# Fitting a helical minibinder to NADH-quinone oxidoreductase

This site on an NADH-quinone oxidoreductase from the FCB group of bacteria posed a mixed chemical problem. Its strands interspersed hydrophobic side chains with polar and charged ones, a neighbouring helical patch held a glutamate among aromatic and aliphatic residues, and the surrounding loops carried arginines. A binder had to cover the greasy surface without stranding polar groups away from water.

Target sequence: MIDGIKEQKDPNFYIDDIKERFGEKILDTAHPRQSRIYILVDKKDAPEIVKYIFYEYAGRHSISSGVDTPDGVEILYHMALDNQRDIFINVKTLVPREDFRIESIGKDIPAFEWIEREIHELFGVEFVGHPDIRHLLLADDWPEGKYPMRKDFRKDF

The starting minibinder, 64 residues long: GYEEEMAALMEKFEKEAEKLKNGEGDLEEFQYVISDMAEFALKYSDHPQEFMRYIMRESIAVRR

Predicted complex (target, then binder):
């Protein structure tokens, strides 16, 4: 639906603003297509940057995903900007296997609560400070440390 | 319509996931596809969280 189209900002506007505000916390950026922005950050900085996009860019229509990799689970925070209907900002961060936790955004912004529980259940990432971590998709007697979405799940179960 | 768009996205997702399973894929390209699916879900799905749960489960099943 088209709703009184305003002039669309260049993706580089958002990249430049984020780099100016967060500096060296922005490890890499890309926009492989005009309307898709990817921002790589360390897990310690991801919650602050996601909250900034949520509030300052009105990235309130958002969802997250996880992908298991050899180095850990990569989380993408997919954020659609309410005021720029074709702009999507994806904040990417690695949760490394040796420190398999990240600060919960759901503790501060309820919209992230459910999907963080989903990622936890599927991949085993600990969301530090999450208000209600439960096994939404697994039985109560599921063995601790055995998560079905991790690549190593089949080895020991 | 968006049914055709969804079918095309699912086909691309399955193709890229299969490439990763076979050691031929590019993780970055797979994540771009995941992002395209997230965008589709946010624009058209009444239940984007359930859609993304399905996609994450499928990504594991296809790659195993």
């Amino acid at each position: 639906m088209i709703d009184g189209i305003k002039e669309q900002k260049d993706p580089n506007f958002y990249i430049d603003d984020i780099k100016e505000r967060f500096g060296e916390k922005i490890l890499d950026t890309a926009h492989p297509r005009q309307s898709r922005i990817y921002i790589l950050v360390d897990k310690k900085d991801a919650p602050e940057i996601v909250k900034y996009i949520f509030y300052e860019y009105a990235g309130r229509h958002s969802i997250s995903s996880g992908v298991d990799t050899p180095d850990g689970v990569e989380i993408l925070y997919h954020m659609a900007l309410d005021n720029q209907r074709d702009i999507f900002i994806n904040v990417k961060t690695l949760v490394p296997r040796e420190d398999f936790r990240i600060e919960s955004i759901g503790k501060d912004i309820p919209a992230f609560e459910w999907i963080e529980r989903e990622i936890h259940e599927l991949f085993g990432v600990e969301f530090v400070g999450h208000p209600d971590i439960r096994h939404l998709l697994l039985a109560d007697d599921w063995p601790e440390g055995k998560y079905p979405m991790r690549k190593d799940f089949r080895k020991d179960f | 319509g968006y049914e055709e768009e969804m079918a095309a996205l699912m086909e691309k997702f399955e193709k890229e996931a299969e490439k990763l399973k076979n050691g031929e894929g590019d993780l970055e390209e797979f994540q771009y596809v995941i992002s395209d699916m997230a965008e589709f879900a946010l624009k058209y799905s009444d239940h984007p969280q359930e859609f993304m749960r399905y996609i994450m489960r499928e990504s594991i099943a296809v790659r195993r």

All structures and effects on binding described here were computed predictions, not measurements.

In the starting model, binder helix 2 lay across the target's strands, while helix 3 reached the helical patch around target W114, L122 and F123. Each trial mutated the binder, beginning from the best design so far.

## Trial 1: M52Y

Binder M52, in helix 3, rested against target I63. Predicted binding after M52Y was much weaker. The variant could not be placed reliably on the target, so I could only infer that a rigid, bulky ring was a poor substitute for flexible methionine.

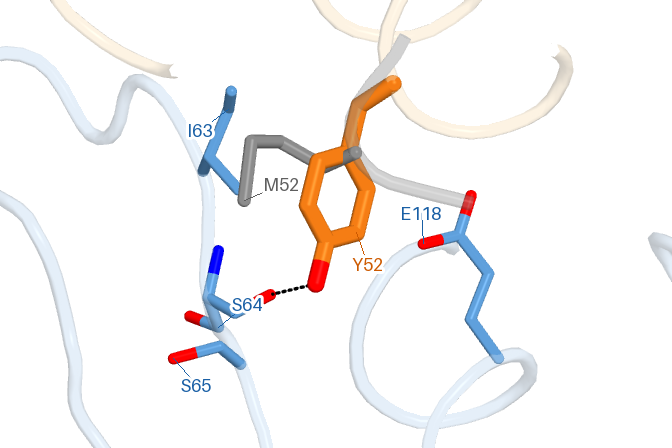
M52Y near target I63, S64, S65 and E118, with the old side chain in gray, the new one in orange and target residues in blue. Dashes in these pictures mark polar contacts in a single prediction; only those that persist from model to model count as bonds in the text.

## Trial 2: F30L and R53M

Binder F30 covered target V67, and binder R53 lay along target W114 and E118. The double variant showed greatly reduced predicted binding. No dependable binding mode emerged. Shrinking the hydrophobic cover or removing a positive charge beside a glutamate might each have been costly.

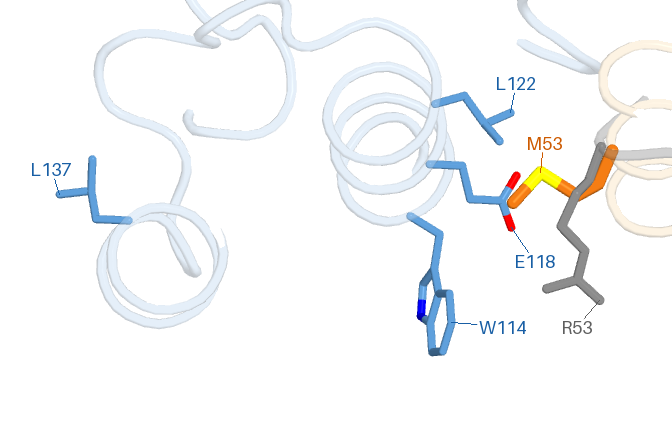
R53M with target W114, E118, L122 and L137.

## Trial 3: L42I and I60L

Binder L42 nestled among target H61, S62, I63 and F88, with a backbone hydrogen bond to H61, while binder I60 touched target F123. In the modelled complex, the variant bound far less favorably than the best design so far.

I42 contacted target H61, A80 and F88, and L60 moved to target P148 and M149. Packing also lapsed elsewhere, including between binder S35 and target Y38. Both mutations only moved a branch point, which suggested that shape mattered at one or both positions.

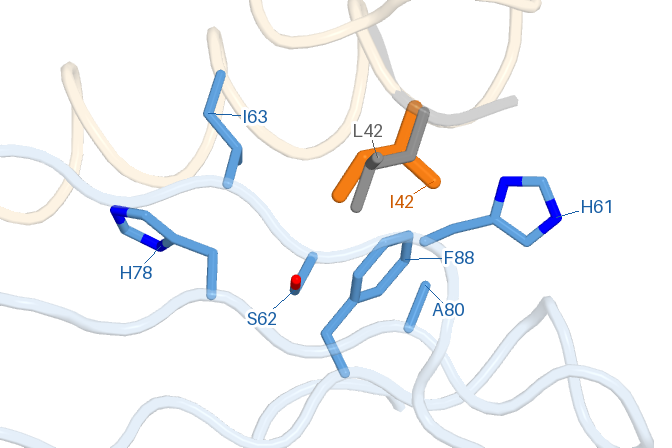
L42I among target H61, S62, I63, H78, A80 and F88.

## Trial 4: Q49F

Binder Q49, in helix 3, lay against target I63 and W114. Computed affinity following Q49F fell sharply. The model gave no trustworthy arrangement of the complex, leaving no contacts to explain the loss.

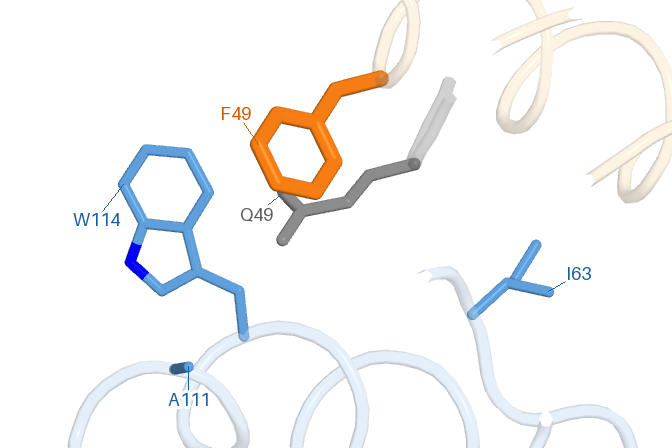
Q49F with target I63, A111 and W114.

## Trial 5: P48F

Binder P48 only grazed target I63. Taken alone, P48F was predicted to loosen binding greatly. The binder's position became uncertain. Proline restricts the backbone, so it may have helped set the geometry of helix 3 despite making little contact.

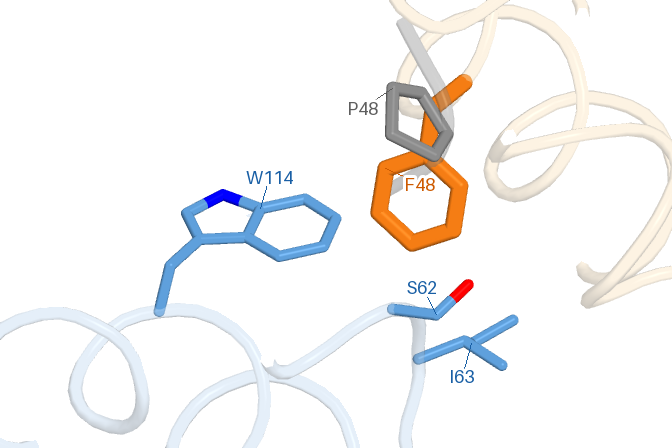
P48F beside target S62, I63 and W114.

## Trial 6: Y32L and R53A

Binder Y32 leaned on target P32 and Y38, and binder R53 on target W114 and E118. The binder bearing both mutations was predicted to engage less tightly than the best design so far.

It shifted, leaving L32 just brushing target V67 and A53 scarcely reaching target L137. Binder E28 gained a salt bridge to target K151, but binder L27 and F30 left target T69 and V67. The larger side chains had probably helped hold the helices in place.

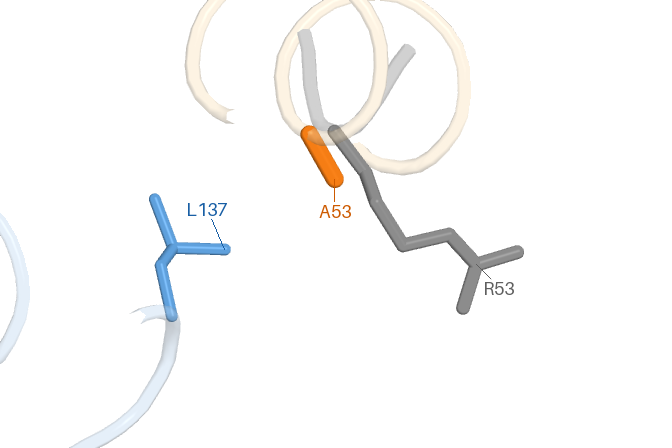
R53A near target L137, with the old binder superimposed on the new pose.

## Trial 7: K43R

Binder K43, in helix 2, rested on target F88. Predicted binding after K43R was stronger, and the mutation was carried forward.

R43 hydrogen-bonded to the backbone of target R85, while binder L42 lost its backbone bond to target H61. Arginine's longer reach and broad hydrogen-bonding head apparently outweighed both that loss and the nearby positive charge of target R85.

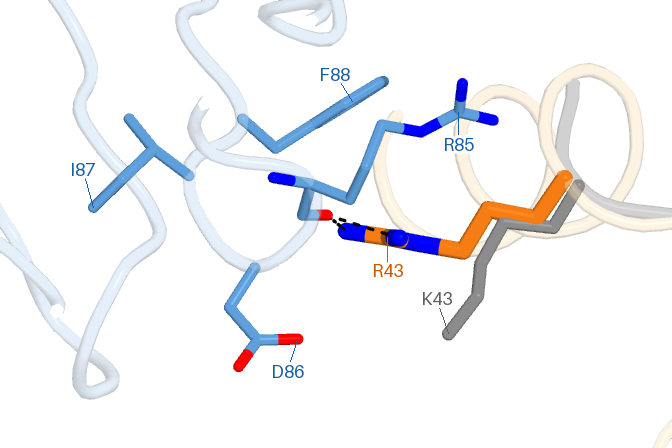
K43R with target R85, D86, I87 and F88.

## Trial 8: Y32W, D36S and R43L

Along binder helix 2, Y32 touched target P32 and Y38, D36 formed a salt bridge with target R33, and R43 bonded to the target R85 backbone. The triple variant showed much poorer predicted binding.

It docked differently, with W32 on target V67 and L76, L43 on target D86 and F88, and S36 without a lasting partner. Removing polar anchors while enlarging a ring plausibly upset the original arrangement.

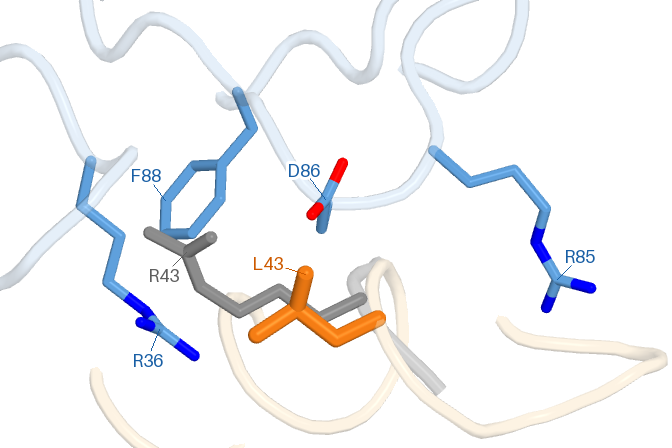
R43L with target R36, R85, D86 and F88, the old binder overlaid on the new pose.

## Trial 9: R43W and Q49E

Binder R43 held the target R85 backbone, and binder Q49 touched target I63 and W114. In the calculations, this variant bound far less favorably. It had no well-defined placement. The loss of arginine's hydrogen bond, a new charge against hydrophobic surface, or both could have been responsible.

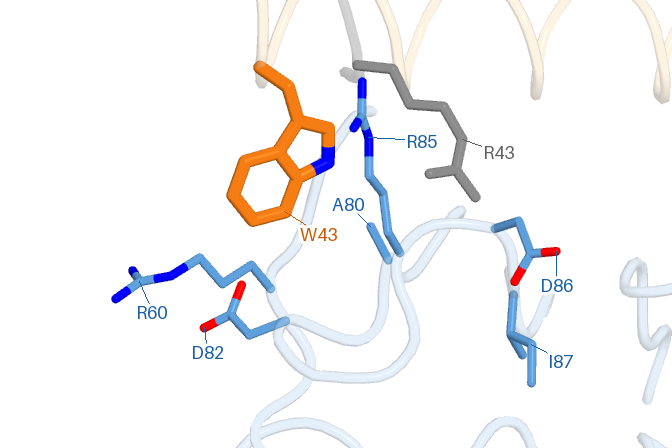
R43W near target R60, A80, D82, R85, D86 and I87.

## Trial 10: S35G, R43M and R57Q

Binder S35 hydrogen-bonded to target Y38 and N90, binder R43 to the target R85 backbone, and binder R57 lay on target L122. Expected affinity following these mutations dropped steeply.

G35 made only glancing contact, M43 settled on target F88, and Q57 found no consistent partner. Lost hydrogen bonds and glycine's tendency to destabilize helices were likely contributors, though their shares could not be separated.

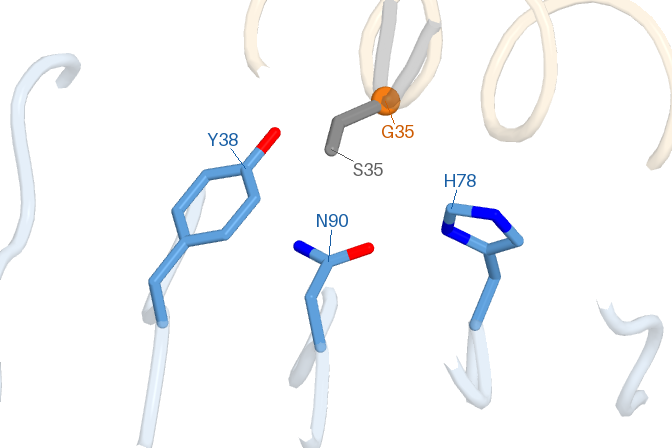
S35G with target Y38, H78 and N90, the old binder overlaid on the new pose.

## Trial 11: Q31E and S59Q

Binder Q31 hydrogen-bonded to target E74 and K92 and touched L76, whereas binder S59 had no regular partner. Taken together, the mutations were predicted to tighten binding, and both were kept alongside K43R.

E31 stayed on target L76 and formed a salt bridge with target K92, despite the nearby negative charge of E74. The longer Q59 reached the backbone of target G66 with a hydrogen bond. Either interaction could have supplied the gain.

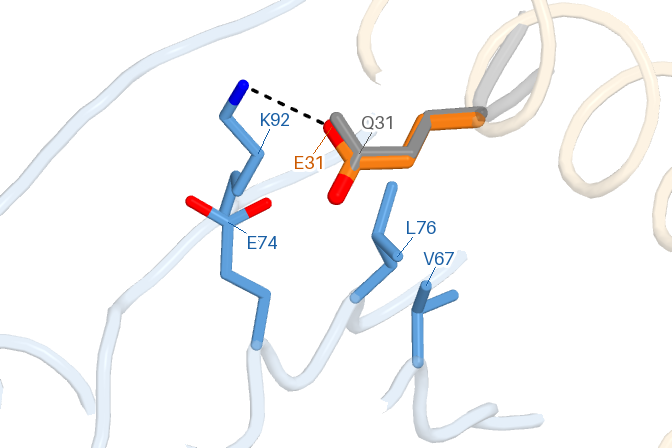
Q31E with target V67, E74, L76 and K92.

## Trial 12: L42Y

Binder L42 still sat among target H61, S62, I63 and F88. The binder bearing L42Y engaged less tightly in the model than the best design so far.

Y42 contacted target H61, A80, R85 and F88 and hydrogen-bonded to R85, and the binder shifted. Like isoleucine earlier, tyrosine gave up target S62 and I63, suggesting that leucine's fit there was worth more than an added hydrogen bond.

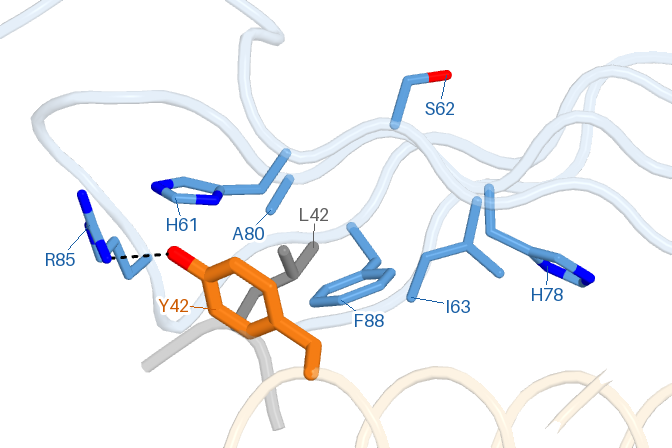
L42Y among target H61, S62, I63, H78, A80, R85 and F88.

## Trial 13: Q49I, R57I and I60N

On binder helix 3, Q49 touched target I63 and W114, R57 touched target L122, and I60 now lay on target M149. Predicted binding after these mutations was weaker.

I49 kept the same partners, I57 moved to target M149, and N60 hydrogen-bonded to target K151 and the backbone of G66 and D68. However, the binder shifted, pulling its L27 and F30 off target T69 and V67. The new polar network may not have repaid the lost packing.

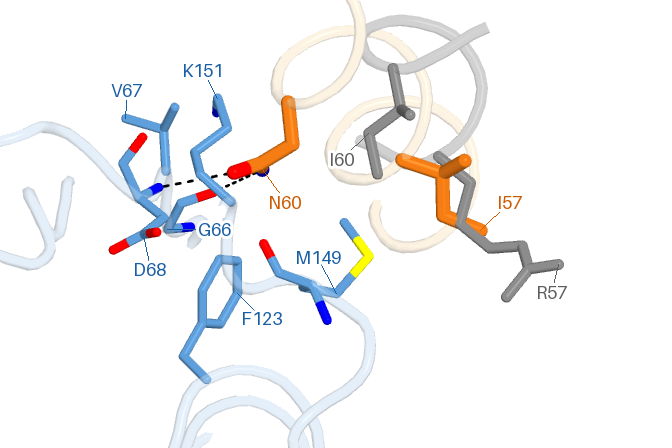
I60N and R57I with target G66, V67, D68, F123, M149 and K151, the old binder overlaid on the new pose.

## Trial 14: E31A, S35F and Q59S

Binder E31 paired with target K92, binder S35 bonded to target Y38 and N90, and binder Q59 to the target G66 backbone. The variant showed reduced predicted binding.

In a displaced binder, A31 met target V67, F35 lay over target S65, G66, V67 and L76, and S59 touched target M149. Trading directional polar interactions for packing probably let the helices slide.

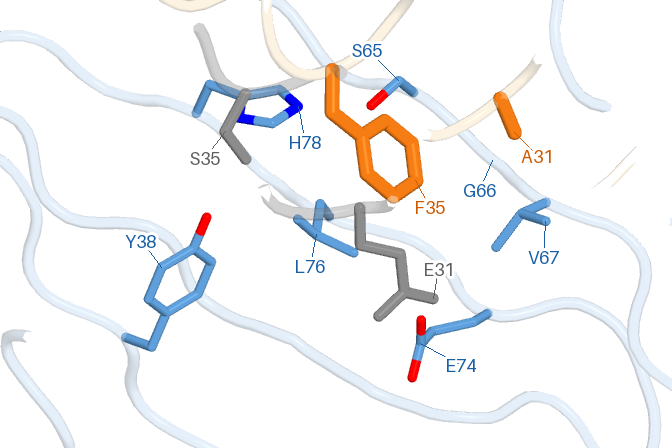
S35F and E31A with target Y38, S65, G66, V67, E74, L76 and H78.

## Trial 15: Y32L and L42H

Binder Y32 contacted target P32 and Y38, and binder L42 contacted target H61, S62, I63 and F88. As modelled, the variant bound much less favorably. No reliable complex formed. Polar histidine may have suited leucine's niche poorly, but Y32L had also appeared in an earlier weakened variant.

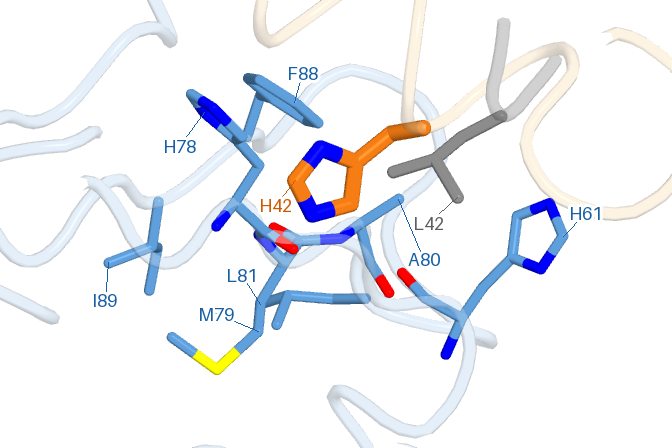
L42H near target H61, H78, A80 and F88, with the variant superimposed on the earlier design's pose.

## Trial 16: L27I, E28Q and Q49F

Binder L27 touched target T69, binder E28 had no stable contact, and binder Q49 lay on target I63 and W114. Predicted affinity increased relative to the best design so far, and all three mutations were carried forward.

I27 stayed on target T69 and Q28 remained free. The binder shifted, setting F49 against target W114, I115 and E118 and bringing binder F51 onto target F157. Aromatic packing was an appealing explanation, yet Q49F alone had fared very badly in trial 4. Any benefit from the ring evidently depended on the accompanying or previously retained mutations.

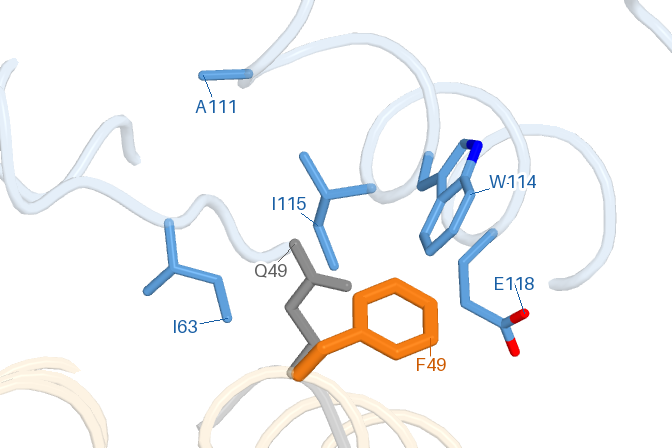
Q49F with target I63, A111, W114, I115 and E118.

## Trial 17: D26S, V62L and R63L

Binder D26, in a loop, and V62, in helix 3, made no persistent target contact, while binder R63 bonded to the target D68 backbone. The variant was expected to bind about as tightly as the best design so far, and was not kept.

None of the new side chains held the target, and binder F51 left target F157. These peripheral interactions seemed dispensable.

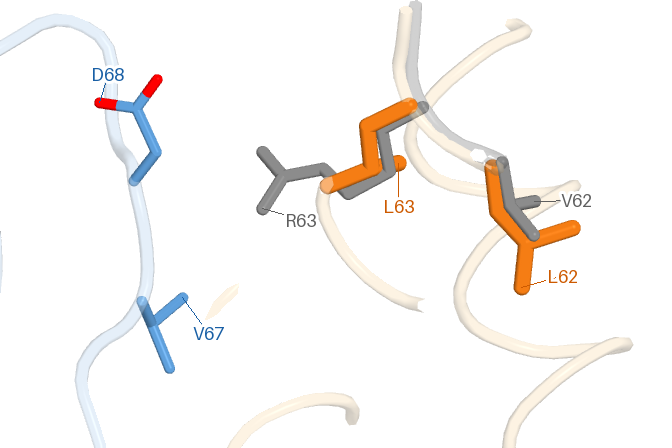
R63L and V62L near target V67 and D68.

## Trial 18: M6A, E31D and M52S

Binder M6, in helix 1, had no lasting target contact. Binder E31 touched target V67 and L76 and paired with K92, and binder M52 rested on target I63. The binder bearing these mutations was predicted to engage far less tightly.

Its placement was unresolved. Every mutation shortened a side chain, which might have strained the salt bridge, uncovered target I63 or loosened the binder's own fold.

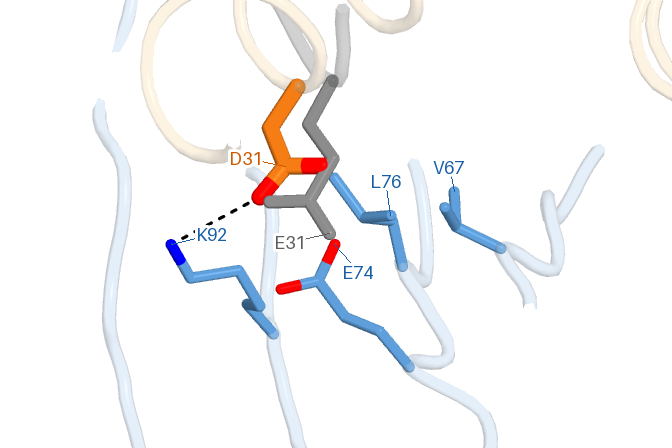
E31D with target V67, E74, L76 and K92.

## Trial 19: Y54D

Binder Y54 lay against F153 in a target loop. Predicted binding after Y54D was essentially the same, and the mutation was not retained.

D54 had no steady partner. Binder F51 left target F157, and binder R53 exchanged its salt bridge to target E118 for packing on W114. The aromatic loop contacts apparently contributed little, or the rearrangement compensated.

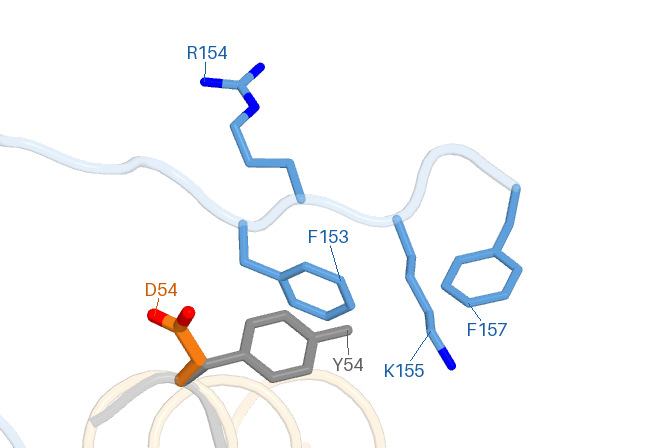
Y54D with target F153, R154, K155 and F157.

## The final design and what this target wants

The best design overall came from trial 16. It carried L27I, E28Q, Q31E, K43R, Q49F and S59Q, had a confidently modelled interface, and was predicted to bind far better than the start.

Final sequence: GYEEEMAALMEKFEKEAEKLKNGEGDIQEFEYVISDMAEFALRYSDHPFEFMRYIMREQIAVRR

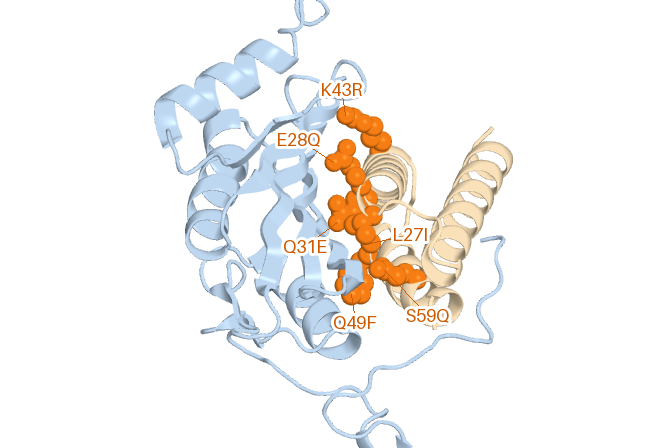
The final complex, with the target in pale blue, the binder in pale orange and side chains that differ from the start as orange spheres.

On binder helix 2, the predictions favored closely fitted hydrophobic residues interspersed with polar anchors. The clearest evidence was for leucine at 42, against target H61, S62, I63 and F88, and arginine at 43, reaching the backbone around target R85. Combined mutations gave less direct support for phenylalanine at 30 over target V67, glutamate at 31 beside target K92, tyrosine at 32 on target P32 and Y38, a small hydrogen-bonding serine at 35 near target N90, and aspartate at 36 facing target R33.

On binder helix 3, they favored retaining proline at 48 and methionine at 52 near target I63. Binder M56 and I60 covered target L122 and F123, and binder R53 and R57 paired with target E118, although none was tested alone. Glutamine at 59 offered the reach to bond to the target backbone, while phenylalanine at 49 suited the target W114 patch only in a changed background. Binder positions 26, 54, 62 and 63 appeared tolerant.

The predictions disfavored the aromatic replacements tried at binder positions 42, 48 and 52, and combinations that stripped polar anchors from helix 2. Variants that pulled binder residues 27 and 30 off target T69 and V67 also had weaker predicted binding, even when they gained attractive contacts elsewhere.